# Reading a nanobody interface with ribosome-binding factor A

The target is ribosome-binding factor A from unclassified Chloroflexota.

Target sequence: MTFKRADRVNALLQRELGTIISEELADPRIAFSTVTEVKITDDLRSARVHVSVLGDDEQIASTMKALEEATPYLRHELGTRTELRYVPELTFVSDRSAERSARISTLLRQAREREEKS

Starting nanobody, numbered sequentially along the chain: DVQLVESGGGLVQAGGSLRLSCAASGFISRFDRLYWGRQAPGKGREWVSGISLRFGVKAYAKSVKGRFTISRDNAKNTLYLQMNNLKPEDTALYYCARLSPSGFPQYYWGQGTQVTVSS

Co-folded model of the target and the binder:
């Protein structure tokens, strides 16, 4: 049972990357993206970063290109904000499950409203 | 939490204009992103325009760029969408939404306001 090092780093990276994107990056191509999941390798040297992008396919491609261009900045910010011994290389992949996530959030809101009424 | 209420929709002829409003009650962080989406009958939701509150950065879907303008009144906690040169394909239920900035991604949606553009 090893739920520790990689899982902790995945959660840390998702939180910090989401924060950096929302608080520091003014690039219009990136401003409306959300980090949905991070999967780091066992040696903690490479991380696959799943990103949900609001927009059509052209907007998604533009965002993914902008994130690749911003990688040196993102890695620098991670090094400043975390106690990681090594800041991993970042590979961004598009997460096309945004519609599913919105539907789940809607269902949870509806369930909450029912509880309040019963 | 935050309640979002859209208004300003209606029936308009092609080439006309409408201004949509989204009034927010409750707390909206300056790190939130606000946006308009729309859903035509029998279709999925389409992103229309967004604004980053932190930086004031605005973005538009290609189909509306140059015709729609997003703006915000910070004092009234209200988001606007000025829609000019409306086309029949703009007919949809328009929603405003909030995208929370930190932790896990969270999507919050309003009830919507109907825009119908006749030819």
């Amino acid at each position: 049972m090893t739920f520790k090092r990689a899982d902790r780093v995945n959660a840390l990276l998702q939180r910090e990357l989401g924060t950096i994107i929302s608080e520091e990056l003014a690039d219009p191509r990136i401003a409306f993206s959300t980090v949905t999941e991070v999967k780091i390798t066992d040696d903690l040297r490479s991380a696959r970063v799943h990103v949900s992008v609001l927009g059509d396919d052209e907007q998604i491609a533009s965002t993914m290109k902008a994130l690749e261009e911003a990688t040196p900045y993102l890695r620098h910010e991670l090094g400043t904000r975390t106690e990681l011994r090594y800041v991993p290389e970042l590979t961004f992949v598009s997460d096309r499950s945004a519609e599913r996530s919105a539907r789940i959030s809607t269902l949870l809101r509806q369930a909450r409203e029912r509880e309040e009424k019963s | 939490d935050v309640q979002l209420v859209e208004s300003g929709g209606g029936l308009v002829q092609a080439g006309g204009s409408l201004r949509l409003s989204c009034a927010a009650s409750g707390f909206i962080s300056r790190f939130d992103r606000l946006y308009w989406g729309r859903q035509a009958p029998g279709k999925g939701r389409e992103w229309v325009s967004g604004i980053s509150l932190r930086f004031g950065v605005k973005a538009y879907a290609k189909s509306v760029k140059g015709r729609f303008t997003i703006s915000r009144d910070n004092a009234k906690n209200t988001l606007y969408l000025q829609m000019n040169n409306l086309k029949p394909e703009d007919t949809a239920l328009y929603y405003c939404a909030r995208l929370s900035p930190s932790g896990f991604p969270q999507y919050y949606w309003g009830q919507g306001t109907q825009v119908t553009v006749s030819s």

All structures and outcomes here are computed, so each verdict reflects a predicted interface and not a measured affinity.

## 1. R54D+P105N

Binder R54 hydrogen-bonds to the backbone of target E23, while binder P105 rests on target T34 and T36. What happens with aspartate and asparagine in their places?

Prediction: The mutant ranks lower, so the starting design remains the template for further replacements. No reliable pose emerges, though aspartate might be repelled by target E23.

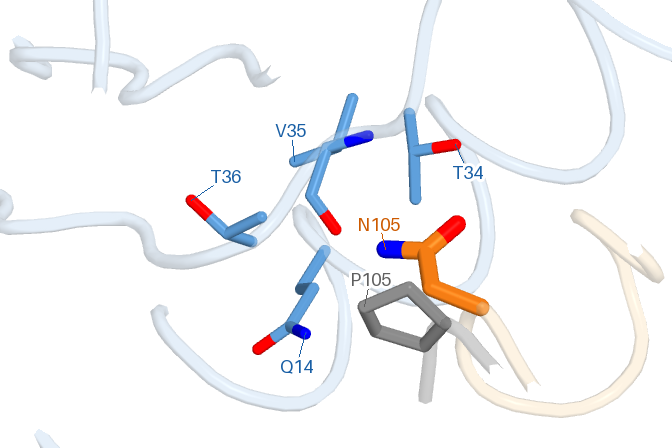
P105N overlaid on the template's pose near target T34 and T36, with the old side chain gray, the new one orange and target residues blue. These views use one predicted model apiece and draw its polar contacts as dashes; only those that persist from model to model count as bonds in the text.

## 2. F55Y+F104L

Binder F55 lies along target E23 to A26, and binder F104 touches target Q14. Does adding a hydroxyl to one ring and replacing the other with leucine matter?

Prediction: The pair is computed to be neutral and is not kept. In a shifted pose, Y55 hydrogen-bonds to the backbone of target L25, while L104 hardly reaches Q14. Gains and losses may cancel.

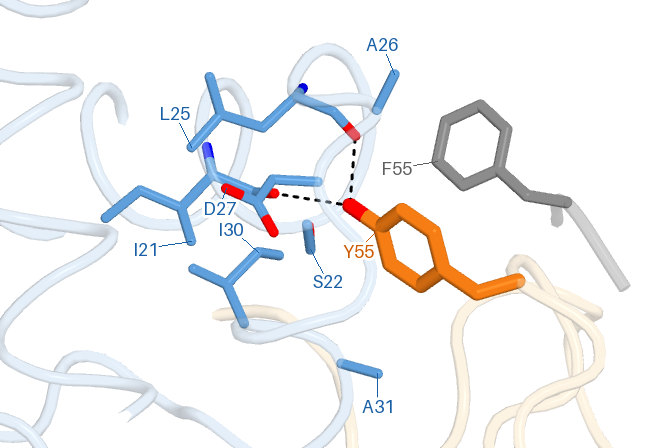
F55Y beside target L25, A26, D27, I30 and A31.

## 3. Y35W+K58T

Binder Y35 contacts target L54, whereas binder K58 only grazes target P28. How does a larger ring fare alongside a short, uncharged threonine?

Prediction: The modelled interface improves greatly, and this mutant becomes the template. W35 still meets L54, and T58 barely reaches target F32, but the pose shifts and binder S52 settles against target A31 and F32. Better seating may explain the gain, which this pair alone cannot assign to either replacement.

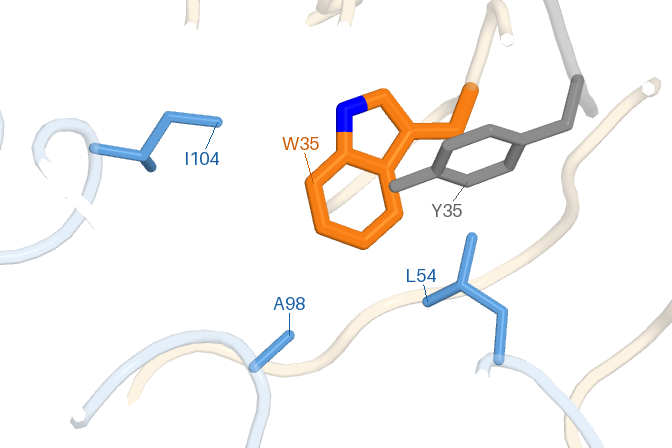
Y35W with target L54, A98 and I104.

## 4. F31M+R54K

Binder F31 and R54 both touch target E23, and R54 hydrogen-bonds to the target backbone at S22 and L25. Can methionine and lysine stand in?

Prediction: The mutant ranks below the template. The pose moves, M31 has no stable contact, and K54 bonds only to the E23 backbone. Lysine keeps the charge but probably cannot bridge several carbonyls as arginine does.

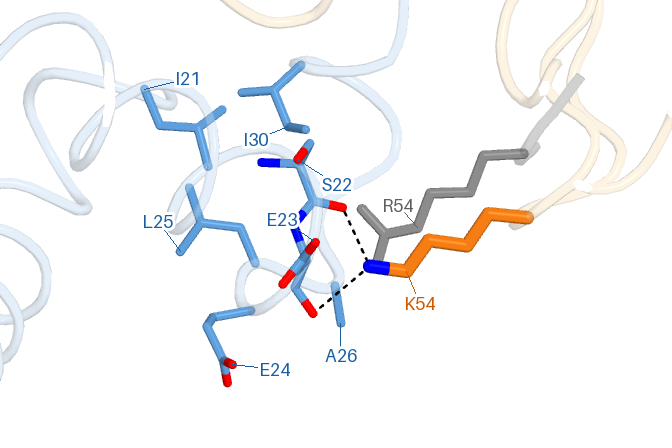
R54K near target S22, E23 and L25.

## 5. W35Y+I51M

Binder W35 sits against target L54, and binder I51 only brushes target F32. What follows from restoring tyrosine and introducing a flexible methionine?

Prediction: The pair is computed to be favorable and gives the new template. Y35 has no steady contact and M51 remains marginal, so the contacts do not explain why. The template now differs from the start only by I51M+K58T, so its advantage does not require tryptophan.

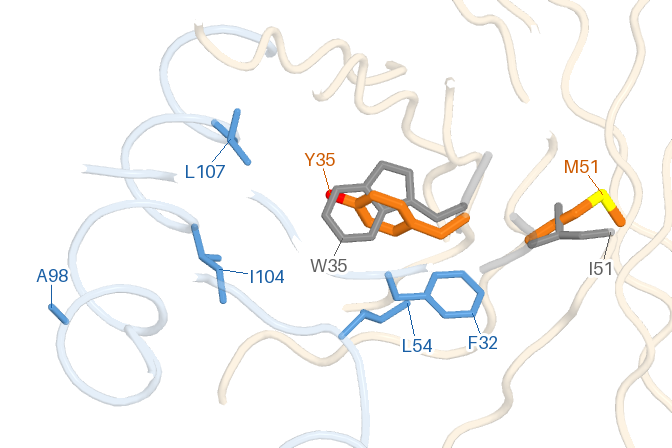
W35Y+I51M with target F32, L54 and I104.

## 6. F31W+T58D

Binder F31 leans on target E23, while binder T58 scarcely meets target F32. How are a bulkier ring and a negative charge received?

Prediction: The modelled interface deteriorates. Both positions keep similar contacts, leaving the cause unclear. Binder K65 even gains a salt bridge to target D56, a reminder that a new charge pair need not improve a design.

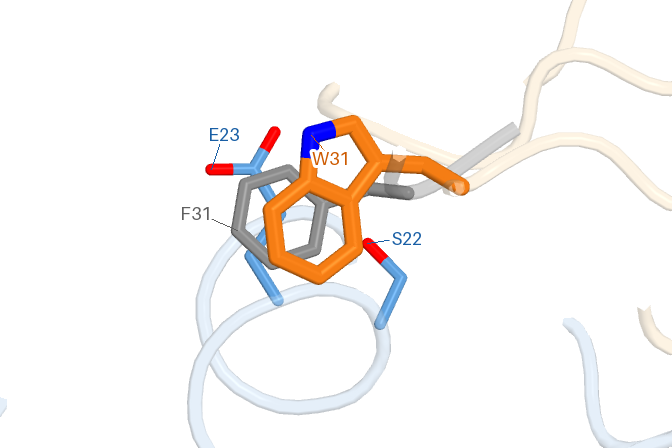
F31W beside target S22 and E23.

## 7. R33K

Binder R33 hydrogen-bonds to target T34 and the backbone of target A31 and S33, and lies against target F32. Is lysine equivalent here?

Prediction: The mutant ranks far lower. In a shifted pose, K33 touches A31 and retains only the bond to S33. Positive charge alone seems insufficient, and the geometry of the hydrogen-bond donors probably matters more.

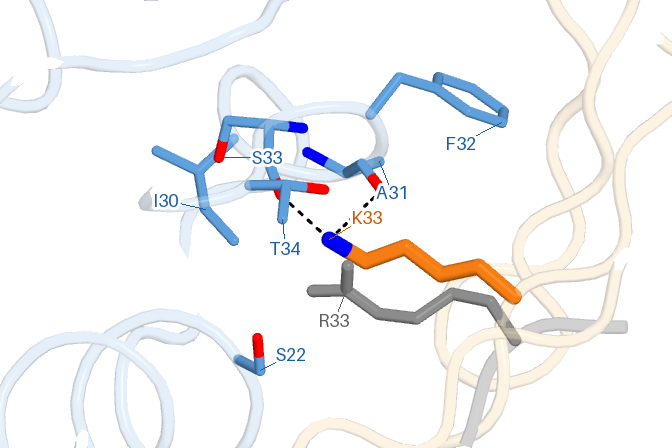
R33K with target A31, F32, S33 and T34.

## 8. F31K

The ring of binder F31 rests on the acidic target E23. What if lysine offers that glutamate an opposite charge?

Prediction: The replacement is computed to be strongly unfavorable. The salt bridge forms, but the pose shifts, binder R33 leaves target F32, and binder G103 loses its hydrogen bond to target T19. An exposed charge pair may be poor compensation for phenylalanine's fit.

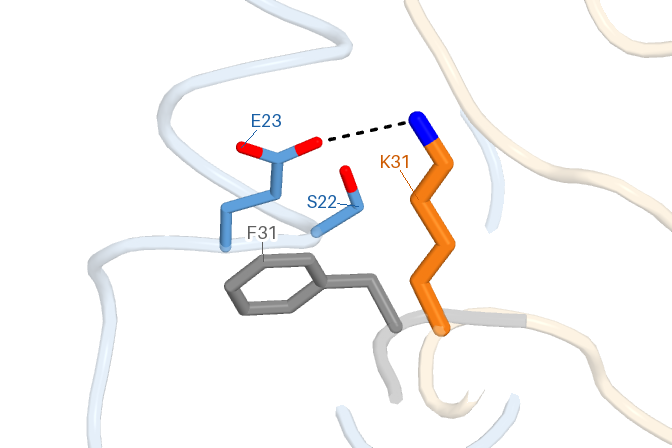
F31K next to target S22 and E23.

## 9. S102K+F104V

In CDR3, binder S102 hydrogen-bonds to target S22 and E23, while F104 covers A11, Q14 and R15 on a target helix. What do lysine and valine do here?

Prediction: The mutant ranks lower. K102 trades serine's hydrogen bonds for a salt bridge to E23 and contact with target T19, while V104 finds no lasting partner. Valine is probably too short to cover the helix, though either replacement could contribute.

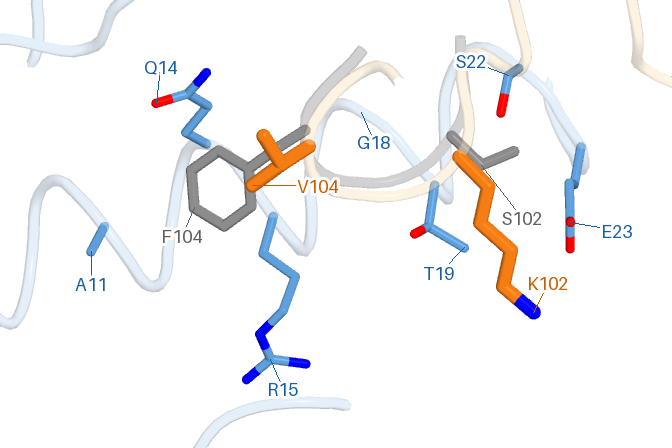
S102K+F104V along target A11, Q14, R15, T19 and E23.

## 10. S52G+F104V

Binder S52 nestles against target A31 and F32, and binder F104 spans target A11, Q14 and R15. What is the effect of shrinking both?

Prediction: The modelled interface deteriorates sharply. Both new residues barely reach the target, the pose changes, and binder R54 loses its bonds to the target backbone at S22 and L25. Removing packing at separate patches may unsettle the whole arrangement.

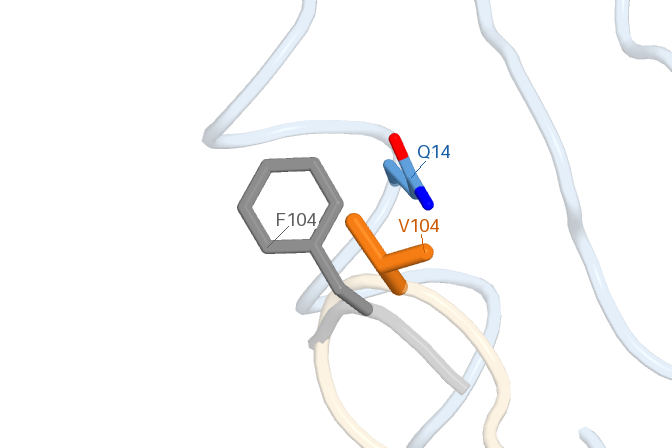
F104V near target Q14, with the old binder overlaid on the new pose.

## 11. Y35A+V57W

Binder Y35 has no consistent target contact, and binder V57 touches target F32. Can bulk be moved from one position to the other?

Prediction: The pair is predicted to be highly deleterious, and its pose is too uncertain to interpret. Tryptophan might crowd F32, or alanine might remove support within the nanobody.

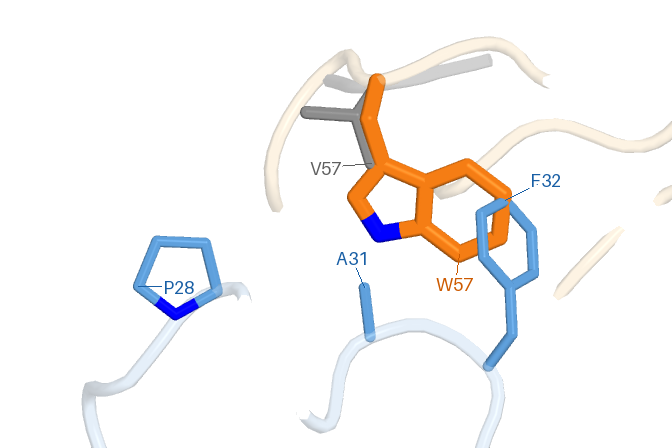
V57W overlaid on the template's pose near target P28, A31 and F32.

## 12. S52N+Y107F

Binder S52 meets target A31 and F32, while binder Y107 contacts target L107. How does adding an amide at one site and removing a hydroxyl at the other play out?

Prediction: The mutant ranks about level, and the template stands. N52 adds a hydrogen bond to the A31 backbone, and F107 touches target I104, L107 and L108. Binder R33 loses contact with F32, which may offset these additions.

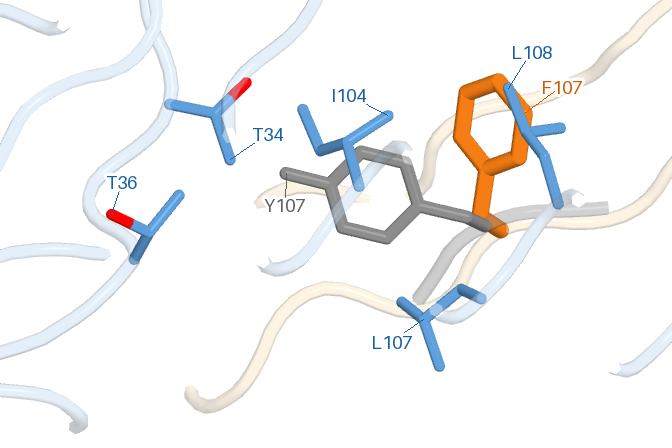
Y107F with target I104, L107 and L108.

## 13. V57M+G103Y

Binder V57 rests on target F32, and the backbone of binder G103 hydrogen-bonds to target T19. What do larger side chains bring?

Prediction: The combination is computed to be unfavorable. M57 additionally reaches target P28 and A31, and Y103 meets target R15, but the T19 bond disappears, as do those from binder S102 to target S22 and E23. The loop may need glycine's compactness or flexibility.

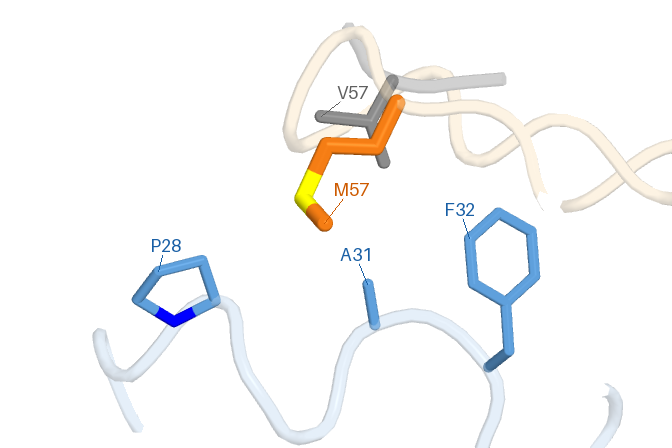
V57M beside target P28, A31 and F32.

## 14. R54T

In this template, binder R54 hydrogen-bonds to the target backbone at S22, E23 and L25, where a helix ends. Will a small polar residue serve?

Prediction: The mutant ranks lower. T54 makes no persistent target contact, and binder R33 loses its hold on target F32 and T34. Arginine's reach and multiple donors probably suit the free carbonyls at the helix end.

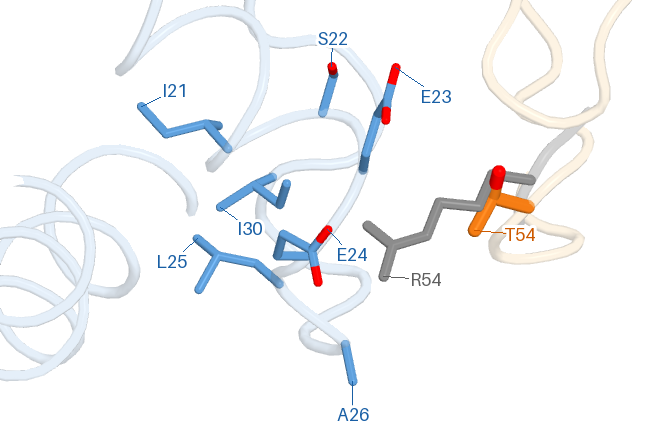
R54T near target S22, E23 and L25.

## 15. S102G+G103A

Binder S102 bonds to target S22 and E23, and neighboring G103 to target T19. Does it matter which of these loop positions holds the glycine?

Prediction: The modelled interface deteriorates greatly. The pose shifts, G102 loses steady contact, and A103 bonds through its backbone to target Q14 instead. Binder F104 also leaves target A11 and Q14, suggesting that this stretch of CDR3 works as a unit.

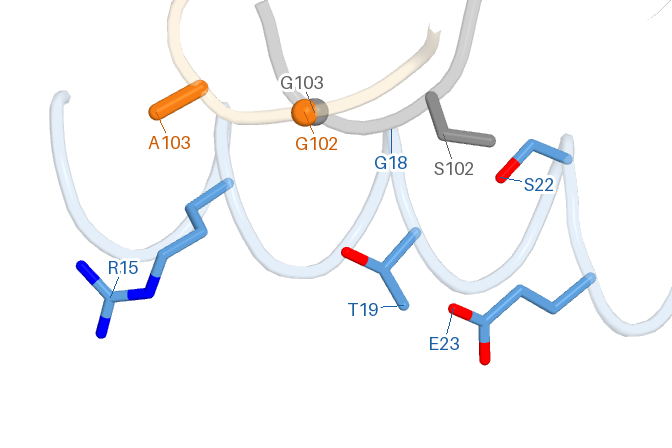
S102G+G103A with target R15, T19, S22 and E23.

## 16. Y35V

Binder Y35 makes no steady contact with the target in this template. What happens when valine takes its place?

Prediction: The replacement is predicted to be deleterious. V35 touches target L54, but the pose moves, separating binder S52 from target A31 and binder L99 from target T34. Tyrosine's bulk may help position the rest of the interface.

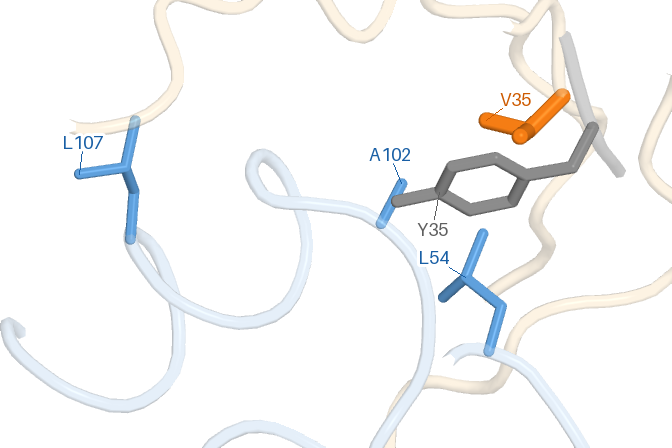
Y35V with target L54, A102 and L107.

## 17. R33Q

Binder R33 bonds to the backbone of target A31 and S33 and to target T34, and also touches target F32. How does uncharged glutamine compare?

Prediction: The mutant ranks higher and becomes the template. Q33 keeps both backbone bonds and the F32 contact, giving up only T34. Its amide may supply the geometry that lysine lacks without the cost of burying a charge.

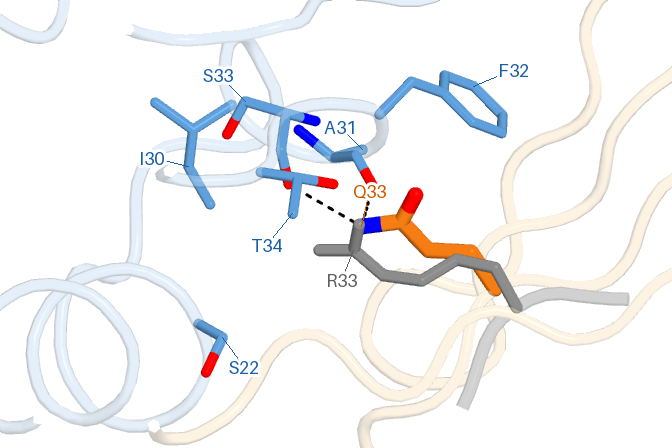
R33Q beside target A31, F32, S33 and T34.

## 18. Y107F

Binder Y107 now only skims target T34 and T36. Does its hydroxyl make a difference?

Prediction: The replacement is computed to be neutral and is not kept. F107 has no stable target contact, which suggests that the hydroxyl contributes little.

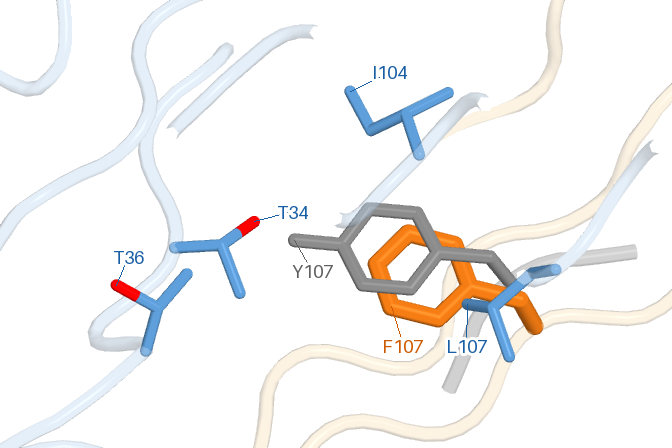
Y107F with target T34, T36, I104 and L107.

## What the predictions favor

The best design is mutant 17, which carries R33Q+I51M+K58T and ranks far above the start, with a confidently predicted interface.

Final sequence: DVQLVESGGGLVQAGGSLRLSCAASGFISRFDQLYWGRQAPGKGREWVSGMSLRFGVTAYAKSVKGRFTISRDNAKNTLYLQMNNLKPEDTALYYCARLSPSGFPQYYWGQGTQVTVSS

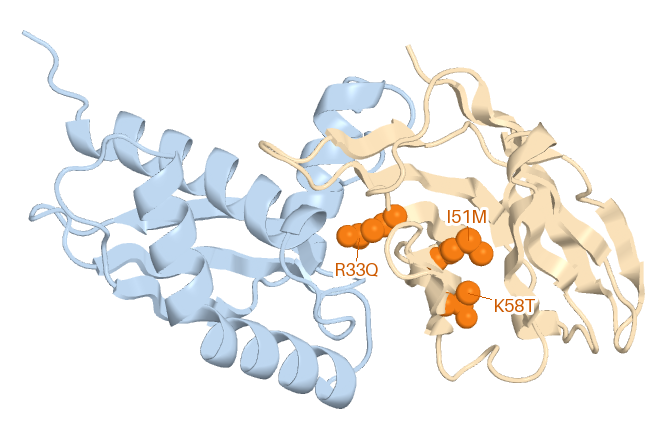
The final complex, with the target pale blue, the binder pale orange and the side chains of R33Q+I51M+K58T as orange spheres.

The predictions favor hydrogen bonds to the target's backbone: binder Q33 to target A31 and S33, and binder R54 to target S22, E23 and L25. Around these anchors they favor aromatic packing, with binder F31 on target E23, F55 on the target loop from A26 to A31, and F104 on the target helix at A11, Q14 and R15.

Small binder residues appear to suit the close approaches, with S52 and V57 at target F32, and S102 and G103 by target T19, S22 and E23. Binder Y35 is preferred to valine near target L54, and binder M51 and T58 are favored together despite little direct contact. Binder position 107 accepts tyrosine or phenylalanine.

The predictions argue against lysine at binder positions 31 and 33, against shortening R54, and against trading packing or hydrogen bonds for a salt bridge to target E23. Shrinking binder F104 to valine or enlarging G103 also looks unfavorable, although that evidence comes only from paired replacements.